# Nanobody contacts with the helix and strand of Gp172

The nanobody covers a patch of Gp172 where a helix near the C-terminus lies beside a short strand and the loop leading into it. The surface mixes charged and hydrophobic side chains with exposed backbone.

Target sequence: MEENQIKLLLMNQRSEYLIGKVTELDEEPSILIEKCYEVTGEDTMIPFPKYSSQRDVFLTSENILSILDPTPKLLEIYNKL

Starting nanobody: EVQLVESGGGVVQPGGSLRLSCAASGFTLSDYAMYWYRQAAGIERELIASIFSNGYIEYADSVKGRFTISRDNSENTMYLQMNSLRAEDTGLYYCVKLDVEIPPGGGVKPSYHWGQGTLVTVSS

Co-folded model of the target and the binder:
């Protein structure tokens, strides 16, 4: 498994930070995030989205402000899932 | 069962060196983030060094350049090499393992396992 695919998404005009395996696609919605969690603290996360069992989510690129690397601690925790 | 056993503490003069060891059992040390914390009398515990499972290392500013964290995976042991020791380094030194809990309701949060500590005294 290549851990360099695990990213932190900073959402445009939203408060959620999302962590998961990110794949960029050729057509909109151009971002697939798999096994998605919302980061709720420096070392806490909850399944995302709320009220759905779906964890593989397509996002449009205009709704993403930035794609970042998670901190080493967040990555360590995510990889134990 | 998870066990962490610290050793190597003792009395040393300022400017001296000590090497602490943390022998781990019940898990593979290199699969987890591991930490060194210290606690001086009347002060909250201080995180001083971290080594993550992917090999990234972080230090507190108070020890950077003087202390070195390492691990020997064949011995399942983590080390803290402490050089240029100062009186303010006196305290109880703990080995700590990061784990995770999945509570009812599906969140993910940290769980920490602590050793009993080894005493380091830096005195003239």

Numbering is sequential along each chain, without an antibody scheme. At the start, the binder's CDR1 and CDR2 loops meet the target helix at Pro72, Lys73, Glu76 and Lys80, while CDR3 spans from the helix to target Asp43 and Met45. All structures and effects described here are computational predictions, with no experimental testing behind them. Each design is made from the parent, meaning the best design so far.

## CDR3 at the target loop, CDR1 at the helix

P110A, in CDR3, is predicted to be beneficial. Binder Pro110 rests against target Asp43, and alanine keeps that contact while adding a backbone-to-backbone hydrogen bond. Proline has no amide hydrogen to donate, which probably explains the difference. Binder Leu98 also comes to meet target Glu76, and binder Lys109 meets target Thr44. This design becomes the parent.

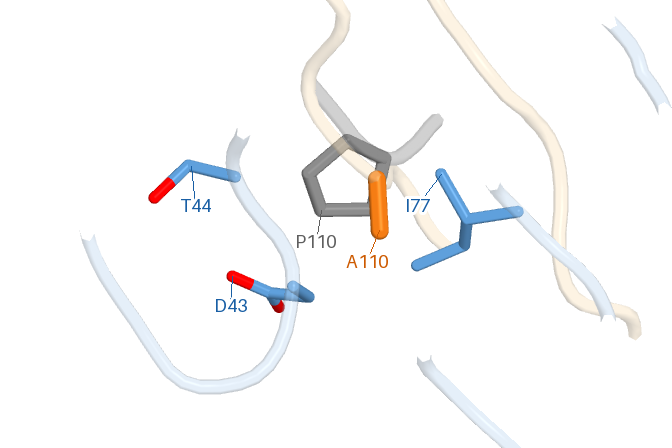
P110A near target Asp43, Thr44 and Ile77, with the old side chain in gray, the new one in orange and target residues in blue. The close-ups each come from a single predicted structure, whose polar contacts are dashed; the text counts only contacts that most of the models share.

A33Y, in CDR1, gives a large predicted loss. Binder Ala33 sits against target Glu76 and hydrogen-bonds to it through its backbone. With tyrosine, the nanobody cannot be placed reliably on the target, suggesting too little room for a ring. Alanine stays.

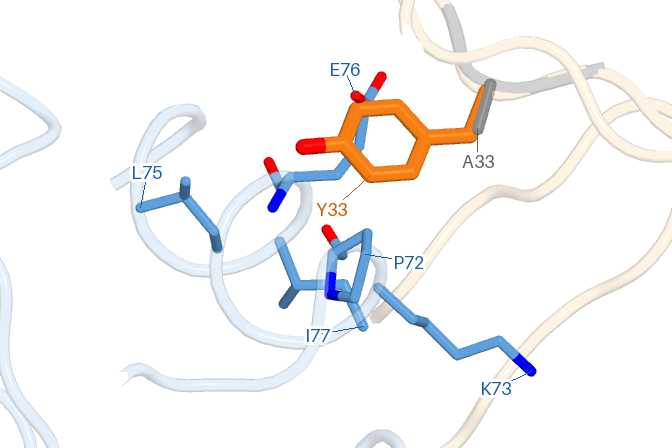
A33Y laid onto the parent's pose, beside target Pro72, Lys73, Glu76 and Ile77.

## CDR3 and CDR2 across the strand and helix

With G106S and Y112R, both in CDR3, the modelled interaction gets much weaker. In the parent, Gly106 grazes target Pro47, and Tyr112 hydrogen-bonds to target Asp43 and Lys73. The variant has no dependable bound arrangement. Arginine might be repelled by that lysine, but either replacement could be responsible, and neither is kept.

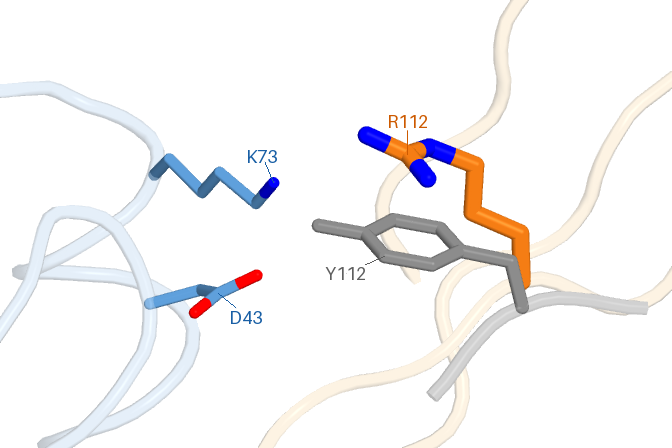
Y112R with target Asp43 and Lys73.

E58M in CDR2 and Y112E in CDR3 make a poorer predicted binder. Methionine firms up a marginal contact with target Pro72, and binder Ala110 reaches target Ile77. The new glutamate, however, only brushes target Lys73 and makes neither of the tyrosine's hydrogen bonds. That loss plausibly outweighs the added packing, and the parent stands.

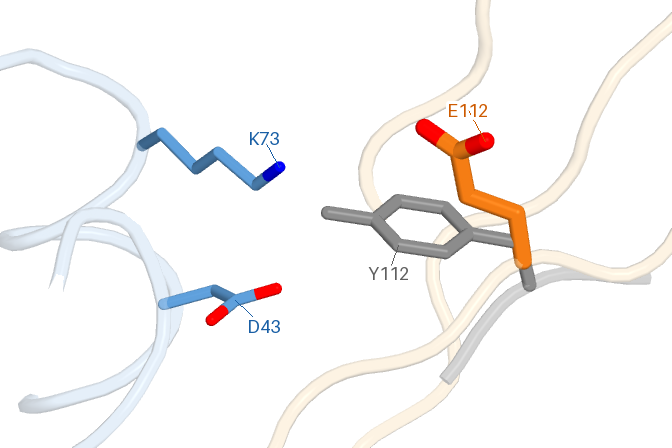
Y112E with target Asp43 and Lys73.

Y56L in CDR2 with V108L in CDR3 is predicted to be neutral. Binder Leu56 lies on target Pro72 as the tyrosine does. Binder Leu108 preserves valine's backbone hydrogen bond to target Met45 and its packing against target Met45, Ile77 and Leu81. Both sites seem to accept another hydrophobic side chain, though the pair is not carried forward.

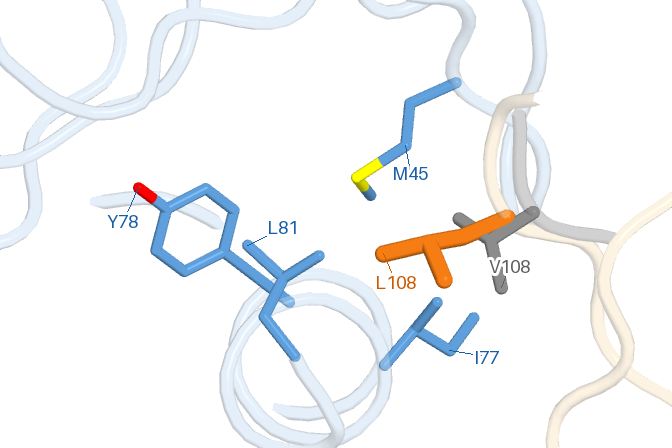
V108L among target Met45, Ile77, Tyr78 and Leu81.

## The charged face of the helix

D31R in CDR1 with L98W in CDR3 is predicted to be strongly deleterious. The backbone of binder Asp31 hydrogen-bonds to target Lys80, and binder Leu98 leans on target Glu76. No convincing complex emerges after the replacements. A positive charge near the lysine or crowding by tryptophan could each be at fault, and both are dropped.

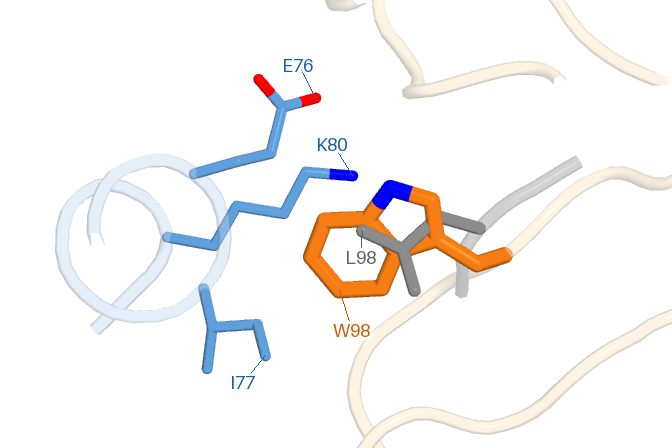
L98W with target Glu76, Ile77 and Lys80.

Y35H, in CDR1, makes a much poorer predicted binder and is discarded. Binder Tyr35 has only a glancing contact with target Lys73, yet the histidine variant cannot be positioned with confidence. So slight a contact does not explain the result; the tyrosine may help support the binder's own loops.

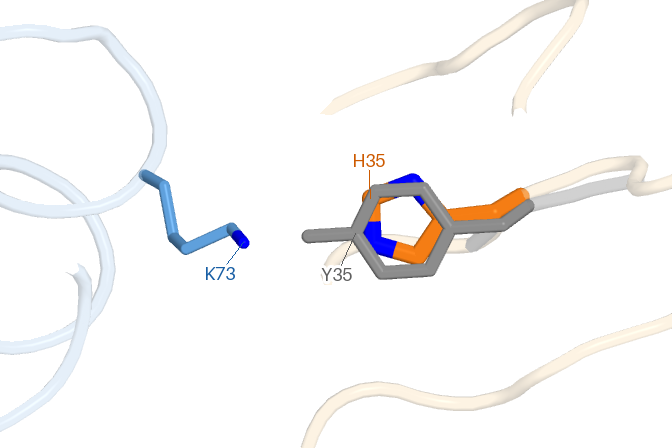
Y35H beside target Lys73.

Combining Y35I in CDR1 with S53Q in CDR2 brings a large predicted loss. Binder Ser53 hydrogen-bonds to target Glu76 through both backbone and side chain, and the variant has no reliable placement. Glutamine may be too long for that geometry, but removing binder Tyr35 from beside target Lys73 could also account for the loss. The parent is unchanged.

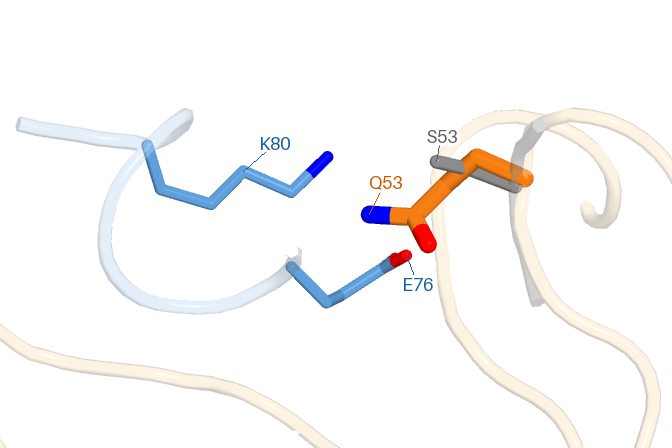
S53Q laid onto the parent's pose, with target Glu76 and Lys80.

A33L weakens the modelled interaction and is not kept. Leucine retains alanine's backbone hydrogen bond and packing with target Glu76, but binder Phe52 loses contact with target Lys73, and binder Leu98 with target Glu76. Together with the tyrosine result, this suggests that bulk here pushes neighbouring loops off the helix.

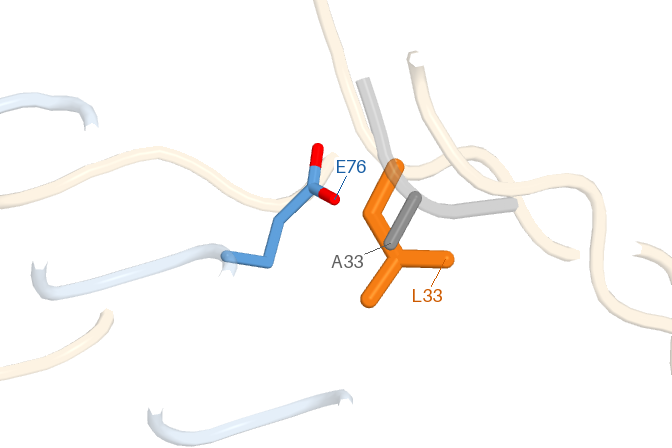
A33L beside target Glu76.

S53F with Y112R is predicted to be strongly deleterious. The pair removes the serine hydroxyl that bonds to target Glu76 and the tyrosine that bonds to target Asp43 and Lys73, and no trustworthy pose remains. Either loss might be enough, and neither replacement is retained.

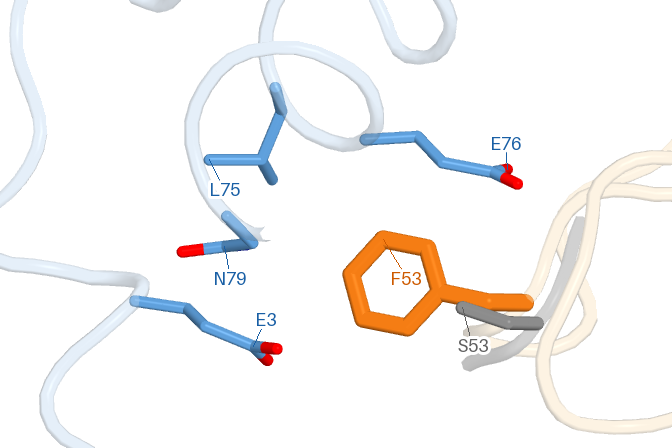
S53F with target Glu3, Leu75, Glu76 and Asn79.

A33L together with Y56F gives a predicted loss. Binder Leu33 still contacts target Glu76, and binder Phe56 still covers target Pro72. The contacts lost with A33L alone disappear again, and binder Val108 also parts from target Ile77. The resemblance points to the leucine as the likely cause. The parent stays.

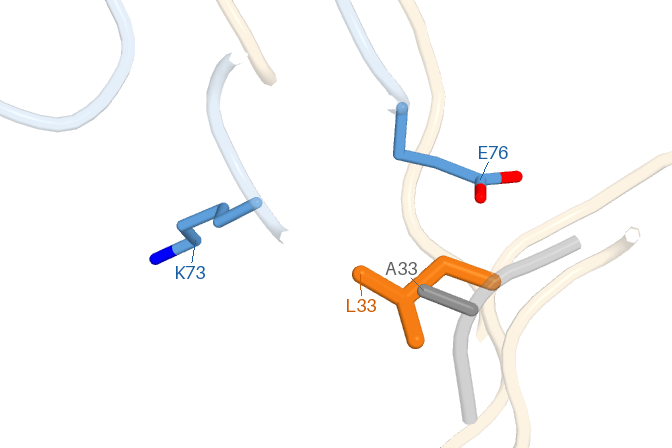
A33L with target Lys73 and Glu76.

S53T in CDR2 and K109R in CDR3 leave the modelled interaction about the same. Threonine keeps both of serine's hydrogen bonds to target Glu76 and adds packing, while arginine lies against target Thr44 as lysine does. Around target Glu76, binder Phe52 gains a contact, but binder Ala33 loses its backbone bond and binder Leu98 its packing. These shifts may cancel out, and the pair is not adopted.

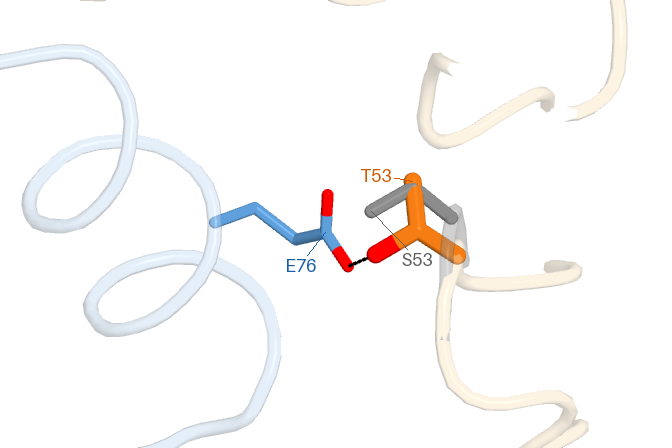
S53T beside target Glu76.

## The CDR2 aromatics and the target strand

F52Y in CDR2 with G107A in CDR3 makes a better predicted binder. Tyrosine keeps phenylalanine's contacts with target Pro72 and Lys73 and extends to target Glu76. Binder Ala107, like the glycine, only skims target Met45 and Ile46. Elsewhere, binder Ile102 gains contact with target Leu81 as binder Val108 leaves target Ile77. Wider coverage of the helix may help, though the two effects cannot be separated. Both replacements enter the parent.

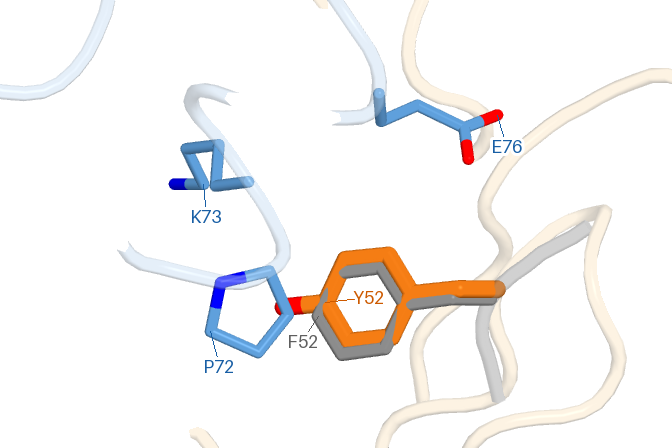
F52Y with target Pro72, Lys73 and Glu76.

Y56F alone is predicted to be neutral. Either ring rests on target Pro72, so the hydroxyl appears to add little, in keeping with the tolerance for leucine here. The parent keeps Tyr56.

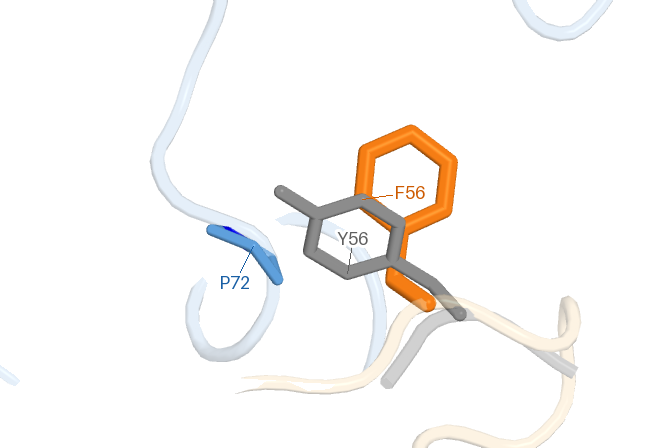
Y56F beside target Pro72.

D99N and A107V, both in CDR3, yield a predicted gain. Binder position 99 has no consistent target contact as either aspartate or asparagine. Binder Val107 settles against target Ile46, which alanine hardly reaches. This hydrophobic contact is a plausible cause, although removing a charge from the loop could matter too. Both are carried forward.

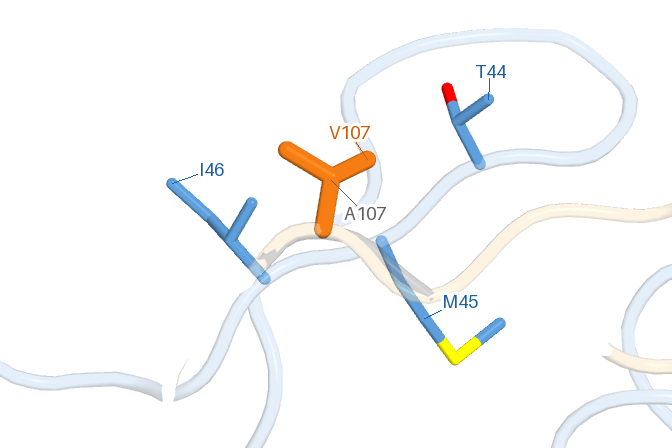
A107V with target Thr44, Met45 and Ile46.

## Around target Lys73, Glu76 and Lys80

S53K makes the modelled interaction much weaker. The backbone hydrogen bond to target Glu76 survives, but the side-chain bond is lost, and the new lysine lies close to target Lys80. The missing bond and repulsion between like charges probably both contribute. Serine stays.

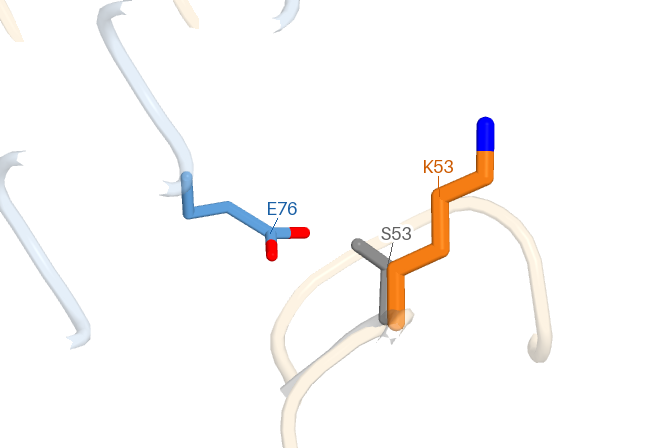
S53K beside target Glu76.

Y32F in CDR1 with G106L in CDR3 produces a large predicted loss. Binder Phe32 lies against target Lys80 as the tyrosine does, and binder Leu106 packs against target Pro47, which glycine only grazes. These contacts do not explain the outcome. The loop may need glycine's backbone freedom, which would also fit the design containing G106S, but neither design isolates that position. Both replacements are dropped.

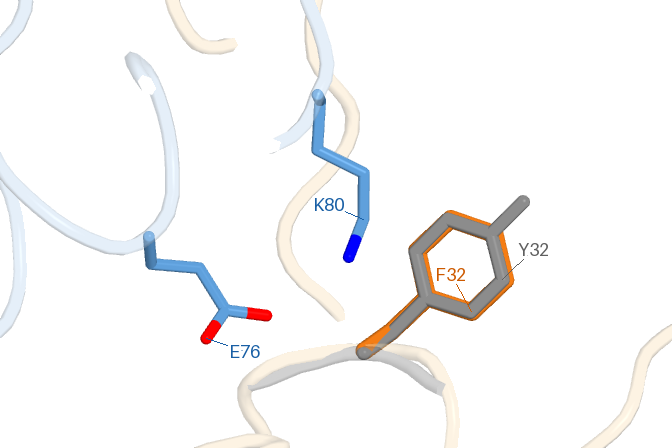
Y32F with target Glu76 and Lys80.

L98D, in CDR3, is predicted to be strongly deleterious. Aspartate trades leucine's packing on target Glu76 for a salt bridge to target Lys73. Binder Tyr35 gains a hydrogen bond to that lysine, while binder Tyr112 loses its bond to target Asp43. The new polar contacts apparently fail to repay these losses and the likely cost of stripping water from a carboxylate. Leucine is retained.

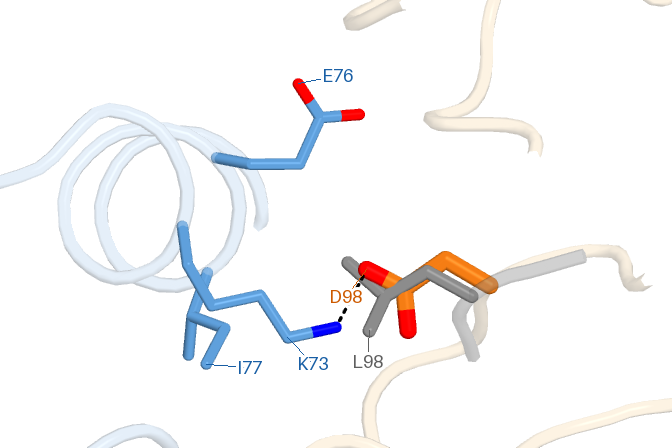
L98D with target Lys73, Glu76 and Ile77.

## The whole interface

The best design carries F52Y, D99N, G107V and P110A. It is a much better predicted binder than the starting nanobody, and its interface is modelled with moderate confidence.

Final nanobody: EVQLVESGGGVVQPGGSLRLSCAASGFTLSDYAMYWYRQAAGIERELIASIYSNGYIEYADSVKGRFTISRDNSENTMYLQMNSLRAEDTGLYYCVKLNVEIPPGGVVKASYHWGQGTLVTVSS

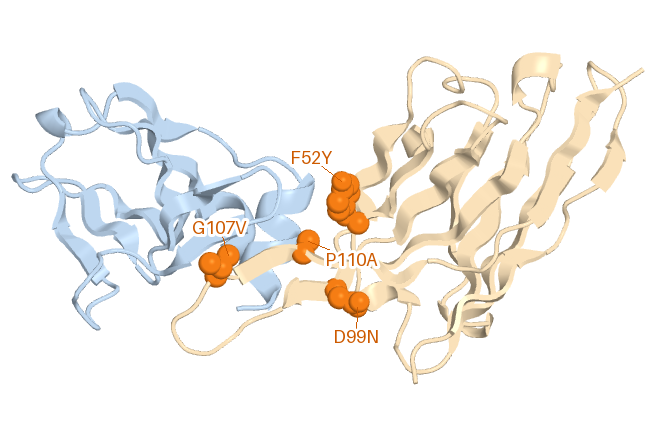
The final complex, with the target in pale blue, the binder in pale orange and side chains that differ from the start as orange spheres.

On the helix, the predictions favor a close fit around target Glu76. The binder supplies it with a small Ala33, a short hydroxyl side chain at 53 (serine, with threonine apparently tolerated) and a nonpolar Leu98. Binder Tyr52 and a hydrophobic residue at 56 cover target Pro72, while binder Asp31, Tyr32 and Val100 surround target Lys80.

Along the strand and loop, the predictions favor backbone hydrogen bonds from binder positions 108 and 110 to target Met45 and Asp43, with alanine preferred to proline at 110. Aliphatic side chains at binder 102, 107 and 108 suit target Leu81, Ile46 and Met45, and binder Tyr112 links target Asp43 and Lys73.

The changes to avoid in the binder are bulk at 33, lysine at 53, aspartate at 98 and histidine at 35. Other large residues at 53 or 98, and replacements of Gly106 or Tyr112, also look unfavorable in the predictions, although that evidence comes only from paired replacements.